Interviewer: The target is calpastatin, with this sequence: MKSHNLERYISAQKSVYQTALGELKSGKKQSHWMWYIFPQIQGLGYTEISKRYAIEDLEEAAEYLQHRMLGPRLILLSHVLLSLETNDAHKIFGSPDDLKLKSCMTLFSHVPGADPVFELVLKKFFNGLKDHITLKILNLQNQN

The starting minibinder is: MSKGKKSKKQIELEKERRELSKELVKELEKAQEEQEDKPPEQADMSKKAPSKRFAEVGKLVLS

Here is the predicted structure of the unmutated complex.
Amino acid sequence: MKSHNLERYISAQKSVYQTALGELKSGKKQSHWMWYIFPQIQGLGYTEISKRYAIEDLEEAAEYLQHRMLGPRLILLSHVLLSLETNDAHKIFGSPDDLKLKSCMTLFSHVPGADPVFELVLKKFFNGLKDHITLKILNLQNQN
Amino acid sequence: MSKGKKSKKQIELEKERRELSKELVKELEKAQEEQEDKPPEQADMSKKAPSKRFAEVGKLVLS
């Protein structure tokens, strides 16, 4: 199915976006919003919520970044992360949400023409290393 | 602790990068409020590849 329903993110973010923004500015995630705010590629999670808010492929990731509200939100939150004094994603997100950030930044950094902020977040928090499982999934999608 | 001259310059560079990111966040928040108040049907929405404007400001911070 190639019809992407980005409205699911808009609906979920309506109640959590300002909370997520404030918590990230303070340097510590305190509540549950990771899947709605930093989505990851399909195939990493096994729960219903992880599947519902997974990005299906690079086409949906590109549409997400082109979306009037979703793209600017992700870019802004990524710059908030770059503004923090700590370079330790675990101090901000805890486990396993720190690894979900890595997966999210890896996915969106591979969208052709993507804002460089996603790779900068990978550089700041993960020594520039990408999430190899995300890359594997993207590679398999491209080959078949 | 003069051994860390290269480390001291790196610390200063990282601090400047963080300060620029804070300024950029303020600019992005202002632009976001203006953009989210607009009706989605207004023209030129094709430029929403999370806004060229946002991407170029981000490049300035850490290029």
């Amino acid at each position: 199915m190639k019809s992407h329903n980005l409205e699911r993110y808009i609906s979920a973010q309506k109640s959590v976006y300002q909370t997520a923004l404030g918590e990230l500015k303070s340097g510590k995630k305190q509540s549950h919003w990771m899947w709605y705010i930093f989505p990851q590629i399909q195939g990493l999670g096994y729960t219903e919520i992880s599947k519902r808010y997974a990005i299906e492929d690079l086409e949906e990731a590109a549409e997400y970044l082109q979306h009037r509200m979703l793209g600017p939100r992700l870019i802004l939150l990524s710059h908030v992360l770059l503004s923090l004094e700590t370079n330790d994603a675990h101090k901000i997100f805890g486990s396993p949400d720190d690894l979900k950030l890595k997966s999210c930044m890896t996915l969106f950094s591979h969208v052709p023409g993507a804002d460089p902020v996603f790779e900068l977040v990978l550089k700041k928090f993960f020594n520039g290393l990408k999430d190899h499982i995300t890359l594997k999934i993207l590679n398999l999608q491209n080959q078949n | 602790m003069s051994k860390g001259k290269k480390s001291k310059k790196q610390i200063e560079l990282e601090k400047e990068r963080r300060e620029l990111s804070k300024e950029l966040v303020k600019e992005l928040e202002k632009a976001q409020e203006e953009q989210e108040d607009k009706p989605p049907e207004q023209a030129d929405m094709s430029k929403k590849a999370p806004s060229k404007r946002f991407a170029e400001v981000g490049k300035l911070v850490l290029s």

Designer: Every structure and outcome here is a computed prediction, with no binding measurements behind it.

Interviewer: L28, in the binder's first helix, rests against the target's L76 and H79. Give me a call on L28Q: keep, cut, or indifferent?

Designer: Cut; predicted binding worsens sharply. The mutant has no reliable placement on the target. Leucine probably supplies a hydrophobic contact that a polar amide cannot replace.

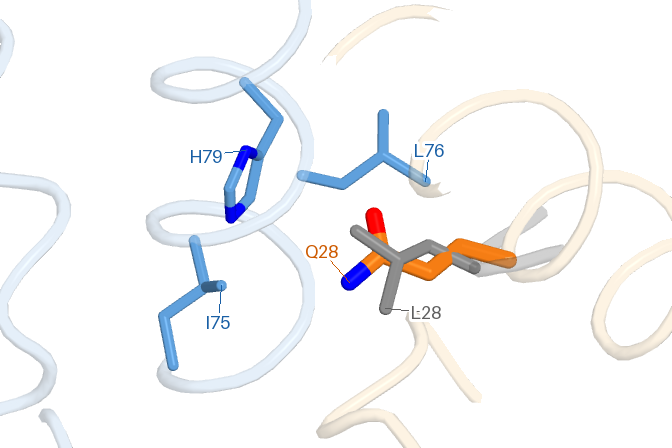
L28Q near target I75, L76 and H79, with the old side chain gray, the new one orange and target residues blue. Dashes in these pictures mark polar contacts in a single prediction; only those that persist from model to model count as bonds in the text.

Interviewer: One turn back, binder L24 leans on target H79. Rank L24N against the template, our best design so far: which binds more strongly?

Designer: The template is predicted to. The mutant's position is uncertain, so I can only infer that the shorter, polar asparagine covers the histidine ring poorly.

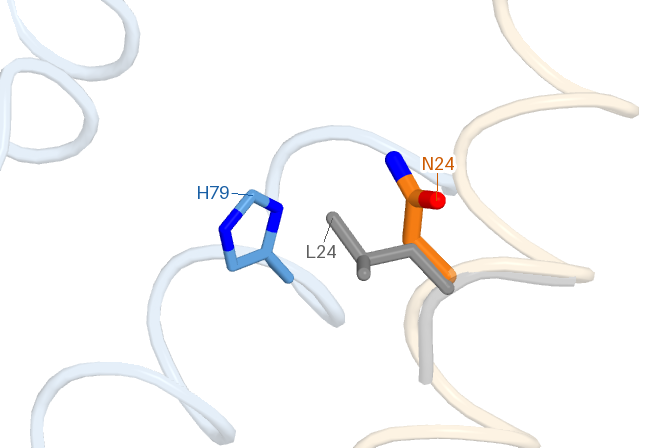
L24N beside target H79.

Interviewer: Binder E29 forms a salt bridge with target K25 and touches L76. What's E29K likely to do to binding?

Designer: Likely diminish it greatly, and no convincing complex emerges. Reversing the charge presumably turns attraction to K25 into repulsion. The starting design remains the template.

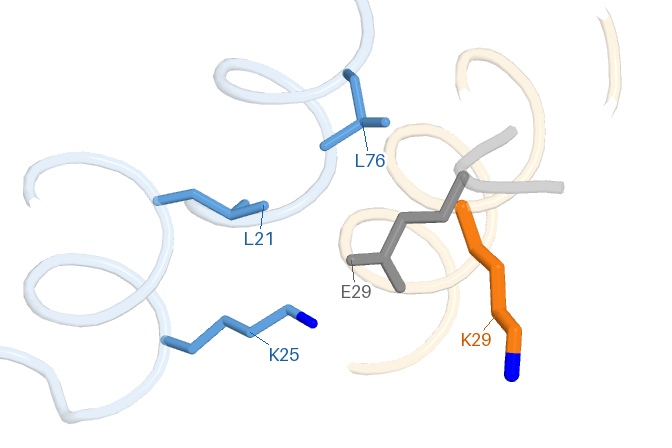
E29K laid onto the template's pose, with target L21, K25 and L76.

Interviewer: Further along that helix, Q32 hydrogen-bonds to target Y17 and lies against Y17 and L76, while Q35 makes backbone hydrogen bonds with target R68. Does the binder bind better with Q32D and Q35N together?

Designer: No, the prediction is about the same, so neither is kept. The binder shifts: D32 forms a salt bridge with target R73, and N35 retains a backbone bond to R68. Binder S21 gains a hydrogen bond to target H79, which L28 no longer touches. Binder R17 bonds to the target's L82 backbone but nears the positive K124. The gains and losses may cancel.

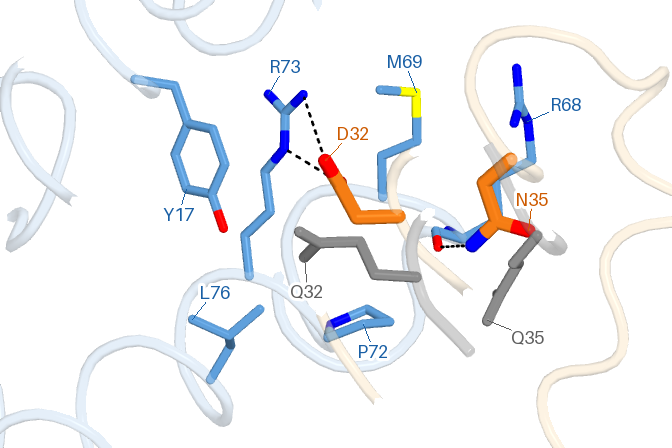
Q32D and Q35N among target Y17, R68, R73 and L76.

Interviewer: Q32L alone replaces that same glutamine beside target Y17 and L76. Keep, cut, or indifferent?

Designer: Keep; predicted binding improves greatly, and this becomes the template. The pose shifts, and L32 settles against target M69, P72 and R73. Binder S21 hydrogen-bonds to target H79 and V25 reaches L76, although L28 leaves H79. Methionine, proline and the stem of arginine offer a largely nonpolar surface, which probably suits leucine better than glutamine or aspartate.

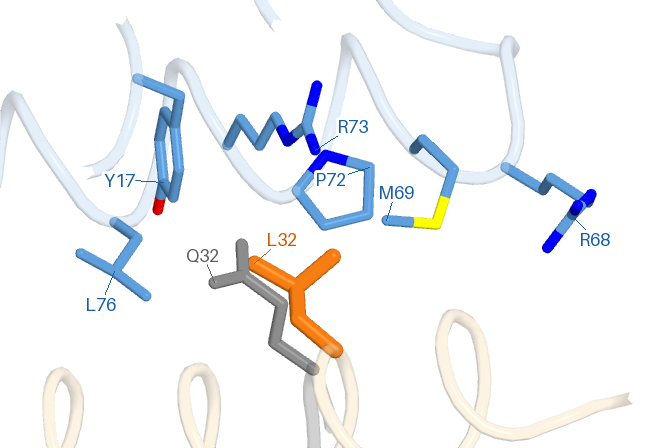
Q32L with target Y17, M69, P72, R73 and L76.

Interviewer: Binder Q35 now only grazes target R68 and M69. Which binds more strongly, Q35N or the template?

Designer: Neither; they look equivalent in the prediction. N35 makes a backbone hydrogen bond to R68, a kind of contact that may depend little on side-chain length. Q35 stays.

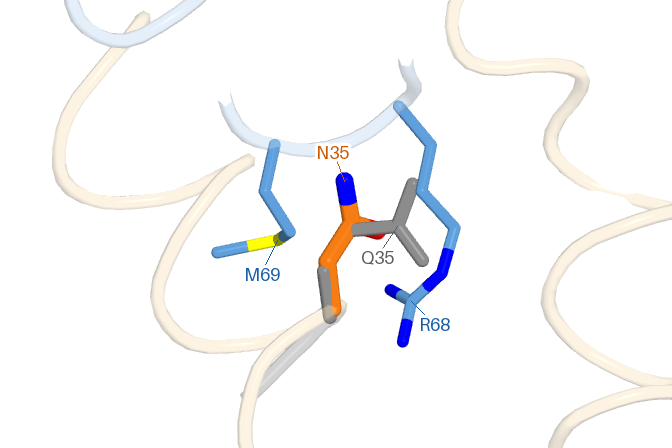
Q35N beside target R68 and M69.

Interviewer: In the binder's first helix, R17 has no lasting target contact, and L24 sits on target H79. What are R17I and L24I together likely to do to binding?

Designer: Likely enhance it, and both enter the template. I17 meets target L82, while I24 stays on H79. Binder P50 reaches target P116 and Q35 bonds to the R68 backbone, though binder R18 approaches the like-charged target K124. Added hydrophobic contact is a plausible reason, but I can't credit either mutation separately.

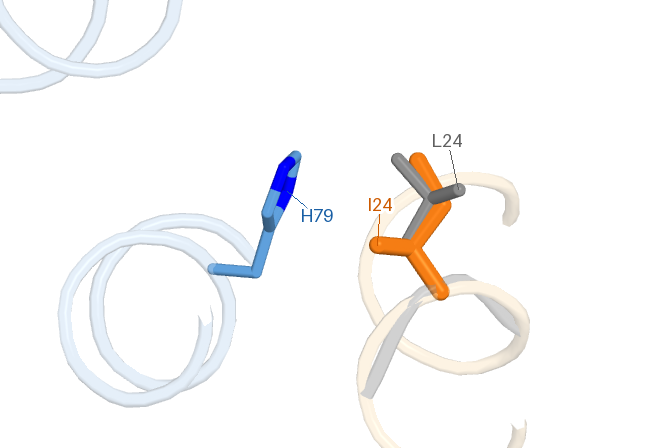
The L24I mutation of the pair, beside target H79.

Interviewer: Binder L28 now contacts target I75 and L76, and G58, in the second helix, just brushes target L120. Your call on L28Y with G58F?

Designer: Indifferent; predicted binding is flat, so the template stands. Y28 holds I75 and L76 and adds P72, while F58 covers target P116 and L120. However, binder F54 loses target V117, and L62 loses target E119. The larger rings may simply trade some packing for other packing.

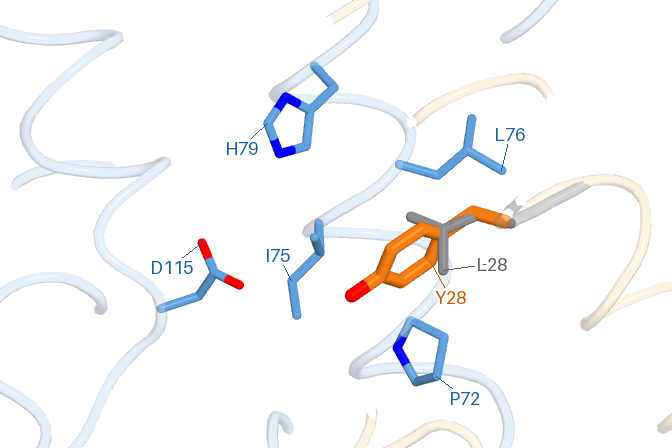
The L28Y mutation of the pair, among target P72, I75, L76 and H79.

Interviewer: M45, in the binder's loop, lies against target P72. How does M45E rank against the template?

Designer: Their modelled binding is equivalent. E45 has no stable target contact, and binder R18 is no longer close to target K124. The methionine's contact seems dispensable, but nothing argues for replacing it.

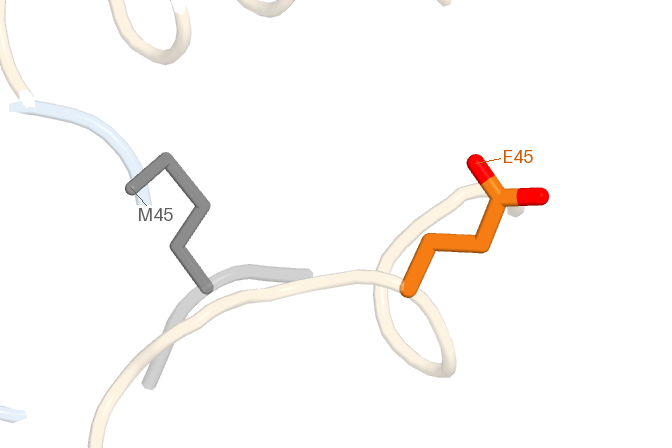
M45E with the old binder laid onto the new pose and no target residue near enough to draw.

Interviewer: What is M45L likely to do, putting a branched hydrophobic side chain where methionine meets target P72?

Designer: Likely nothing. L45 keeps the P72 contact. Binder K38 gains a backbone bond to target R68 and P50 touches target D115, while V25 loses target L76. Leucine appears to be an even substitute, and M45 stays.

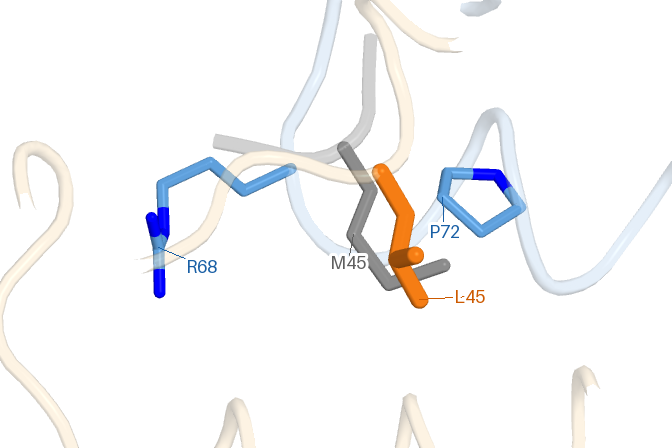
M45L near target R68 and P72.

Interviewer: R18, in the binder's first helix, contacts target S83 and forms a salt bridge with E85, but sits near the positive K124. Is binding better with R18V?

Designer: No, it is expected to be about the same. V18 touches only S83. Binder S21 loses its packing against target L82 and S83, and P50 leaves target P116. Relief from repulsion may offset the lost salt bridge and contacts. R18 stays.

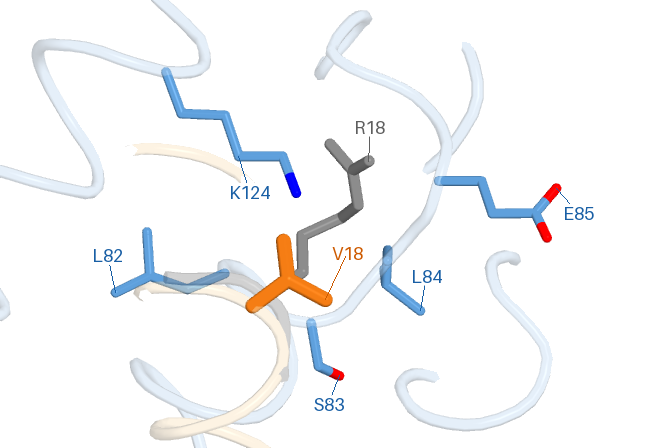
R18V with target L82, S83, E85 and K124.

Interviewer: F54, in the binder's second helix, nestles among target H79, L82, P116, V117 and L120. Keep, cut, or indifferent on F54W?

Designer: Indifferent; computed binding is level, so F54 remains. Tryptophan preserves those contacts and hydrogen-bonds to target D115. Binder L62 swaps target K123 for P116, which binder P50 leaves. Either ring seems to serve this patch, and the added bond may do little more than replace one with water.

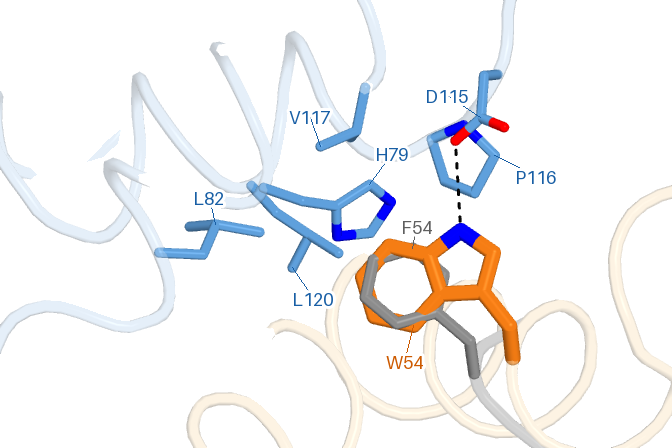
F54W among target H79, L82, D115, P116, V117 and L120.

Interviewer: Binder loop residue S46 touches target Q66 and hydrogen-bonds to its backbone. Which is stronger, S46E or the template?

Designer: Neither is predicted to have the edge. E46 makes no persistent contact, and binder P40 comes away from target R68. Those loop contacts apparently contribute little. The template is unchanged.

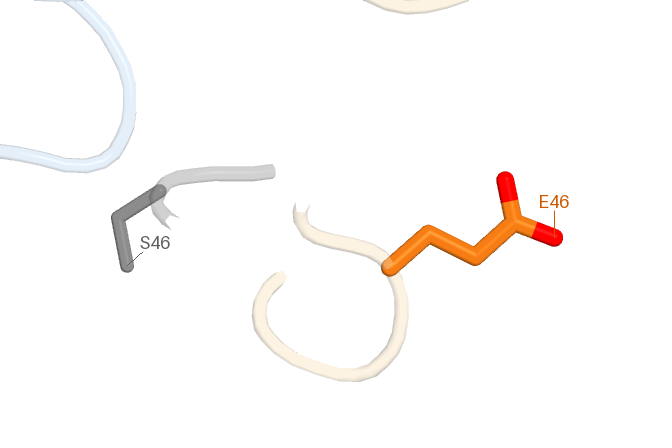
S46E with the old binder laid onto the new pose and no target residue within drawing range.

Interviewer: Back to binder M45 on target P72. What's the aromatic M45Y likely to do?

Designer: Likely nothing to binding, so it isn't kept. Y45 still rests on P72, while binder E36 loses its salt bridge with target R73. With glutamate, leucine and tyrosine all matching methionine, this position looks permissive.

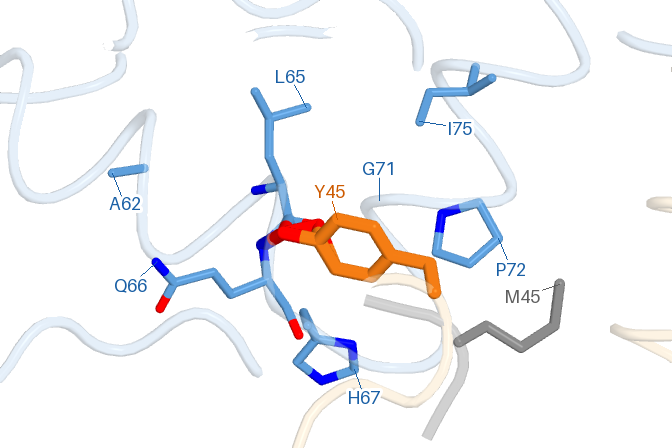
M45Y near target L65, Q66, P72 and I75.

Interviewer: K22, in the binder's first helix, lies against target S83. Does the binder do better with K22S?

Designer: No, predicted binding is about the same. The short serine scarcely reaches S83, suggesting that the lysine's contact there matters little. K22 stays.

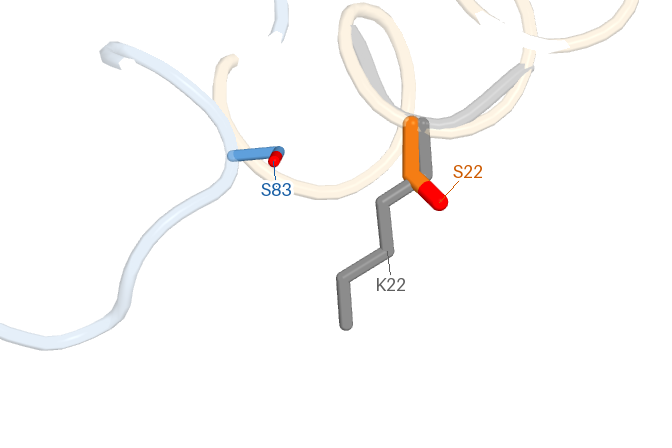
K22S beside target S83.

Interviewer: Binder R18 still touches target S83 and pairs with E85, close to K124. Give me a call on R18W.

Designer: Indifferent; modelled binding holds steady, and the arginine remains. W18 lies over S83 and E85 and hydrogen-bonds to the S83 backbone. Binder P50 gains target D115, but I17 and V25 lose target L82 and L76, respectively. As with valine, removing both an attraction and a repulsion may be an even trade.

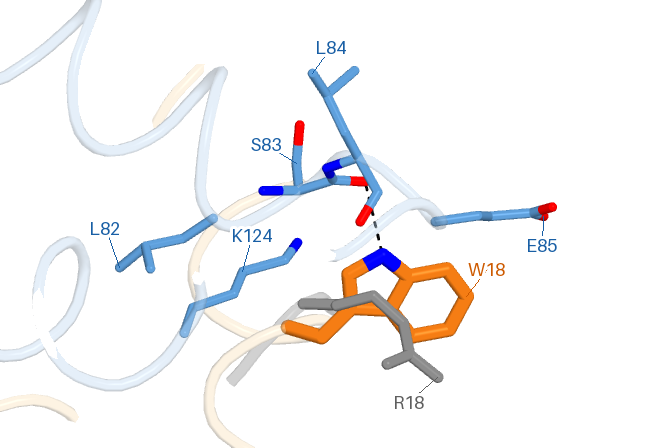
R18W with target L82, S83, E85 and K124.

Interviewer: S21, in the binder's first helix, hydrogen-bonds to target H79 and fits against H79, L82 and S83. L62, in the second, contacts target E119, L120 and K123. Rank S21L with L62I against the template.

Designer: The template is predicted to bind far more strongly, so both are dropped. L21 keeps L82 and S83 but loses H79, hydrogen bond included. I62 trades E119 for target K124. Binder I17 and V25 also lose target L82 and L76. I suspect leucine fits badly where a small hydroxyl meets the histidine, but the isoleucine could contribute too.

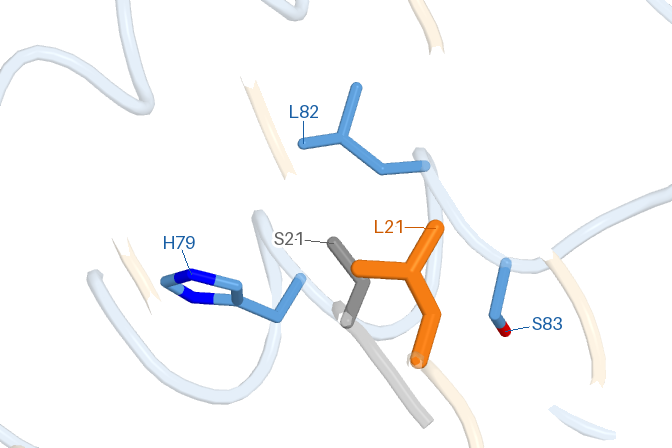
The S21L mutation of the pair, with target H79, L82 and S83.

Interviewer: K48, in the binder's loop, makes no consistent contact with the target. What's K48F likely to do to binding?

Designer: Likely enhance it greatly, and it joins the template. F48 lies against target P72. Binder L32 gains target L76 and K22 forms a salt bridge with target E85, although binder E19 also nears that negative charge. Binder V25 loses L76, and E36 loses its bridge to target R73. Aromatic rings pack well against proline, so phenylalanine probably gives the loop an anchor that lysine does not.

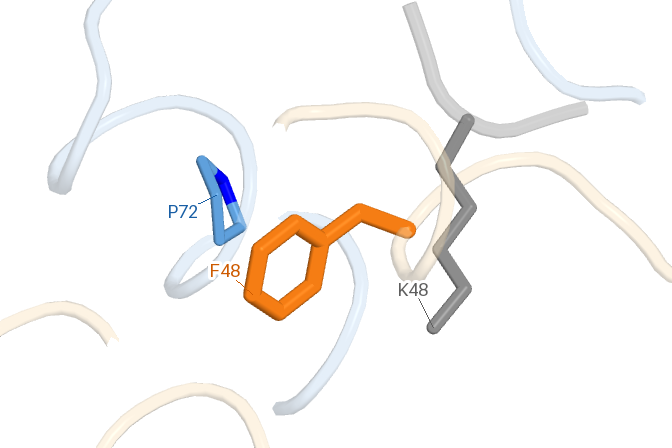
K48F beside target P72, with the old binder laid onto the new pose.

Interviewer: Which design comes out best overall?

Designer: The one carrying R17I, L24I, Q32L and K48F. It is predicted to bind far better than the start, with a confidently modelled interface. Its sequence is: MSKGKKSKKQIELEKEIRELSKEIVKELEKALEEQEDKPPEQADMSKFAPSKRFAEVGKLVLS

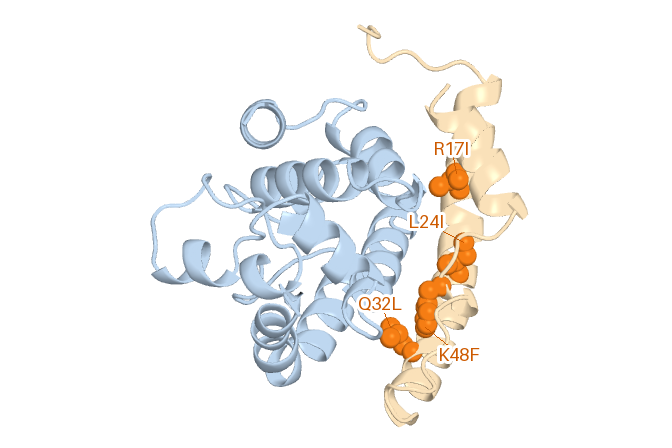
The whole final complex, with the target pale blue, the binder pale orange and the side chains that differ from the start as orange spheres.

Interviewer: So what does this target want from a binder?

Designer: The predictions favor hydrophobic cover along the target helix from P72 to L82. The clearest gains come around P72, from leucine at binder position 32 and phenylalanine at 48. Binder L28 covers target I75 and L76, and V25 meets H79 and V80. Isoleucines at 17 and 24, favored as a pair, reach target L82 and H79. From the binder's second helix, an aromatic at 54 spans target H79, L82, P116, V117 and L120.

Among polar residues, the predictions favor glutamate at binder position 29, opposite target K25, and probably a small hydrogen-bonding serine at 21, opposite H79. They argue against polar amides at 24 and 28, a positive charge at 29, and combining S21L with L62I. Binder positions 18, 22, 35, 45 and 46 tolerate the substitutions tried, and an extra hydrogen bond or a larger ring does not by itself promise stronger predicted binding.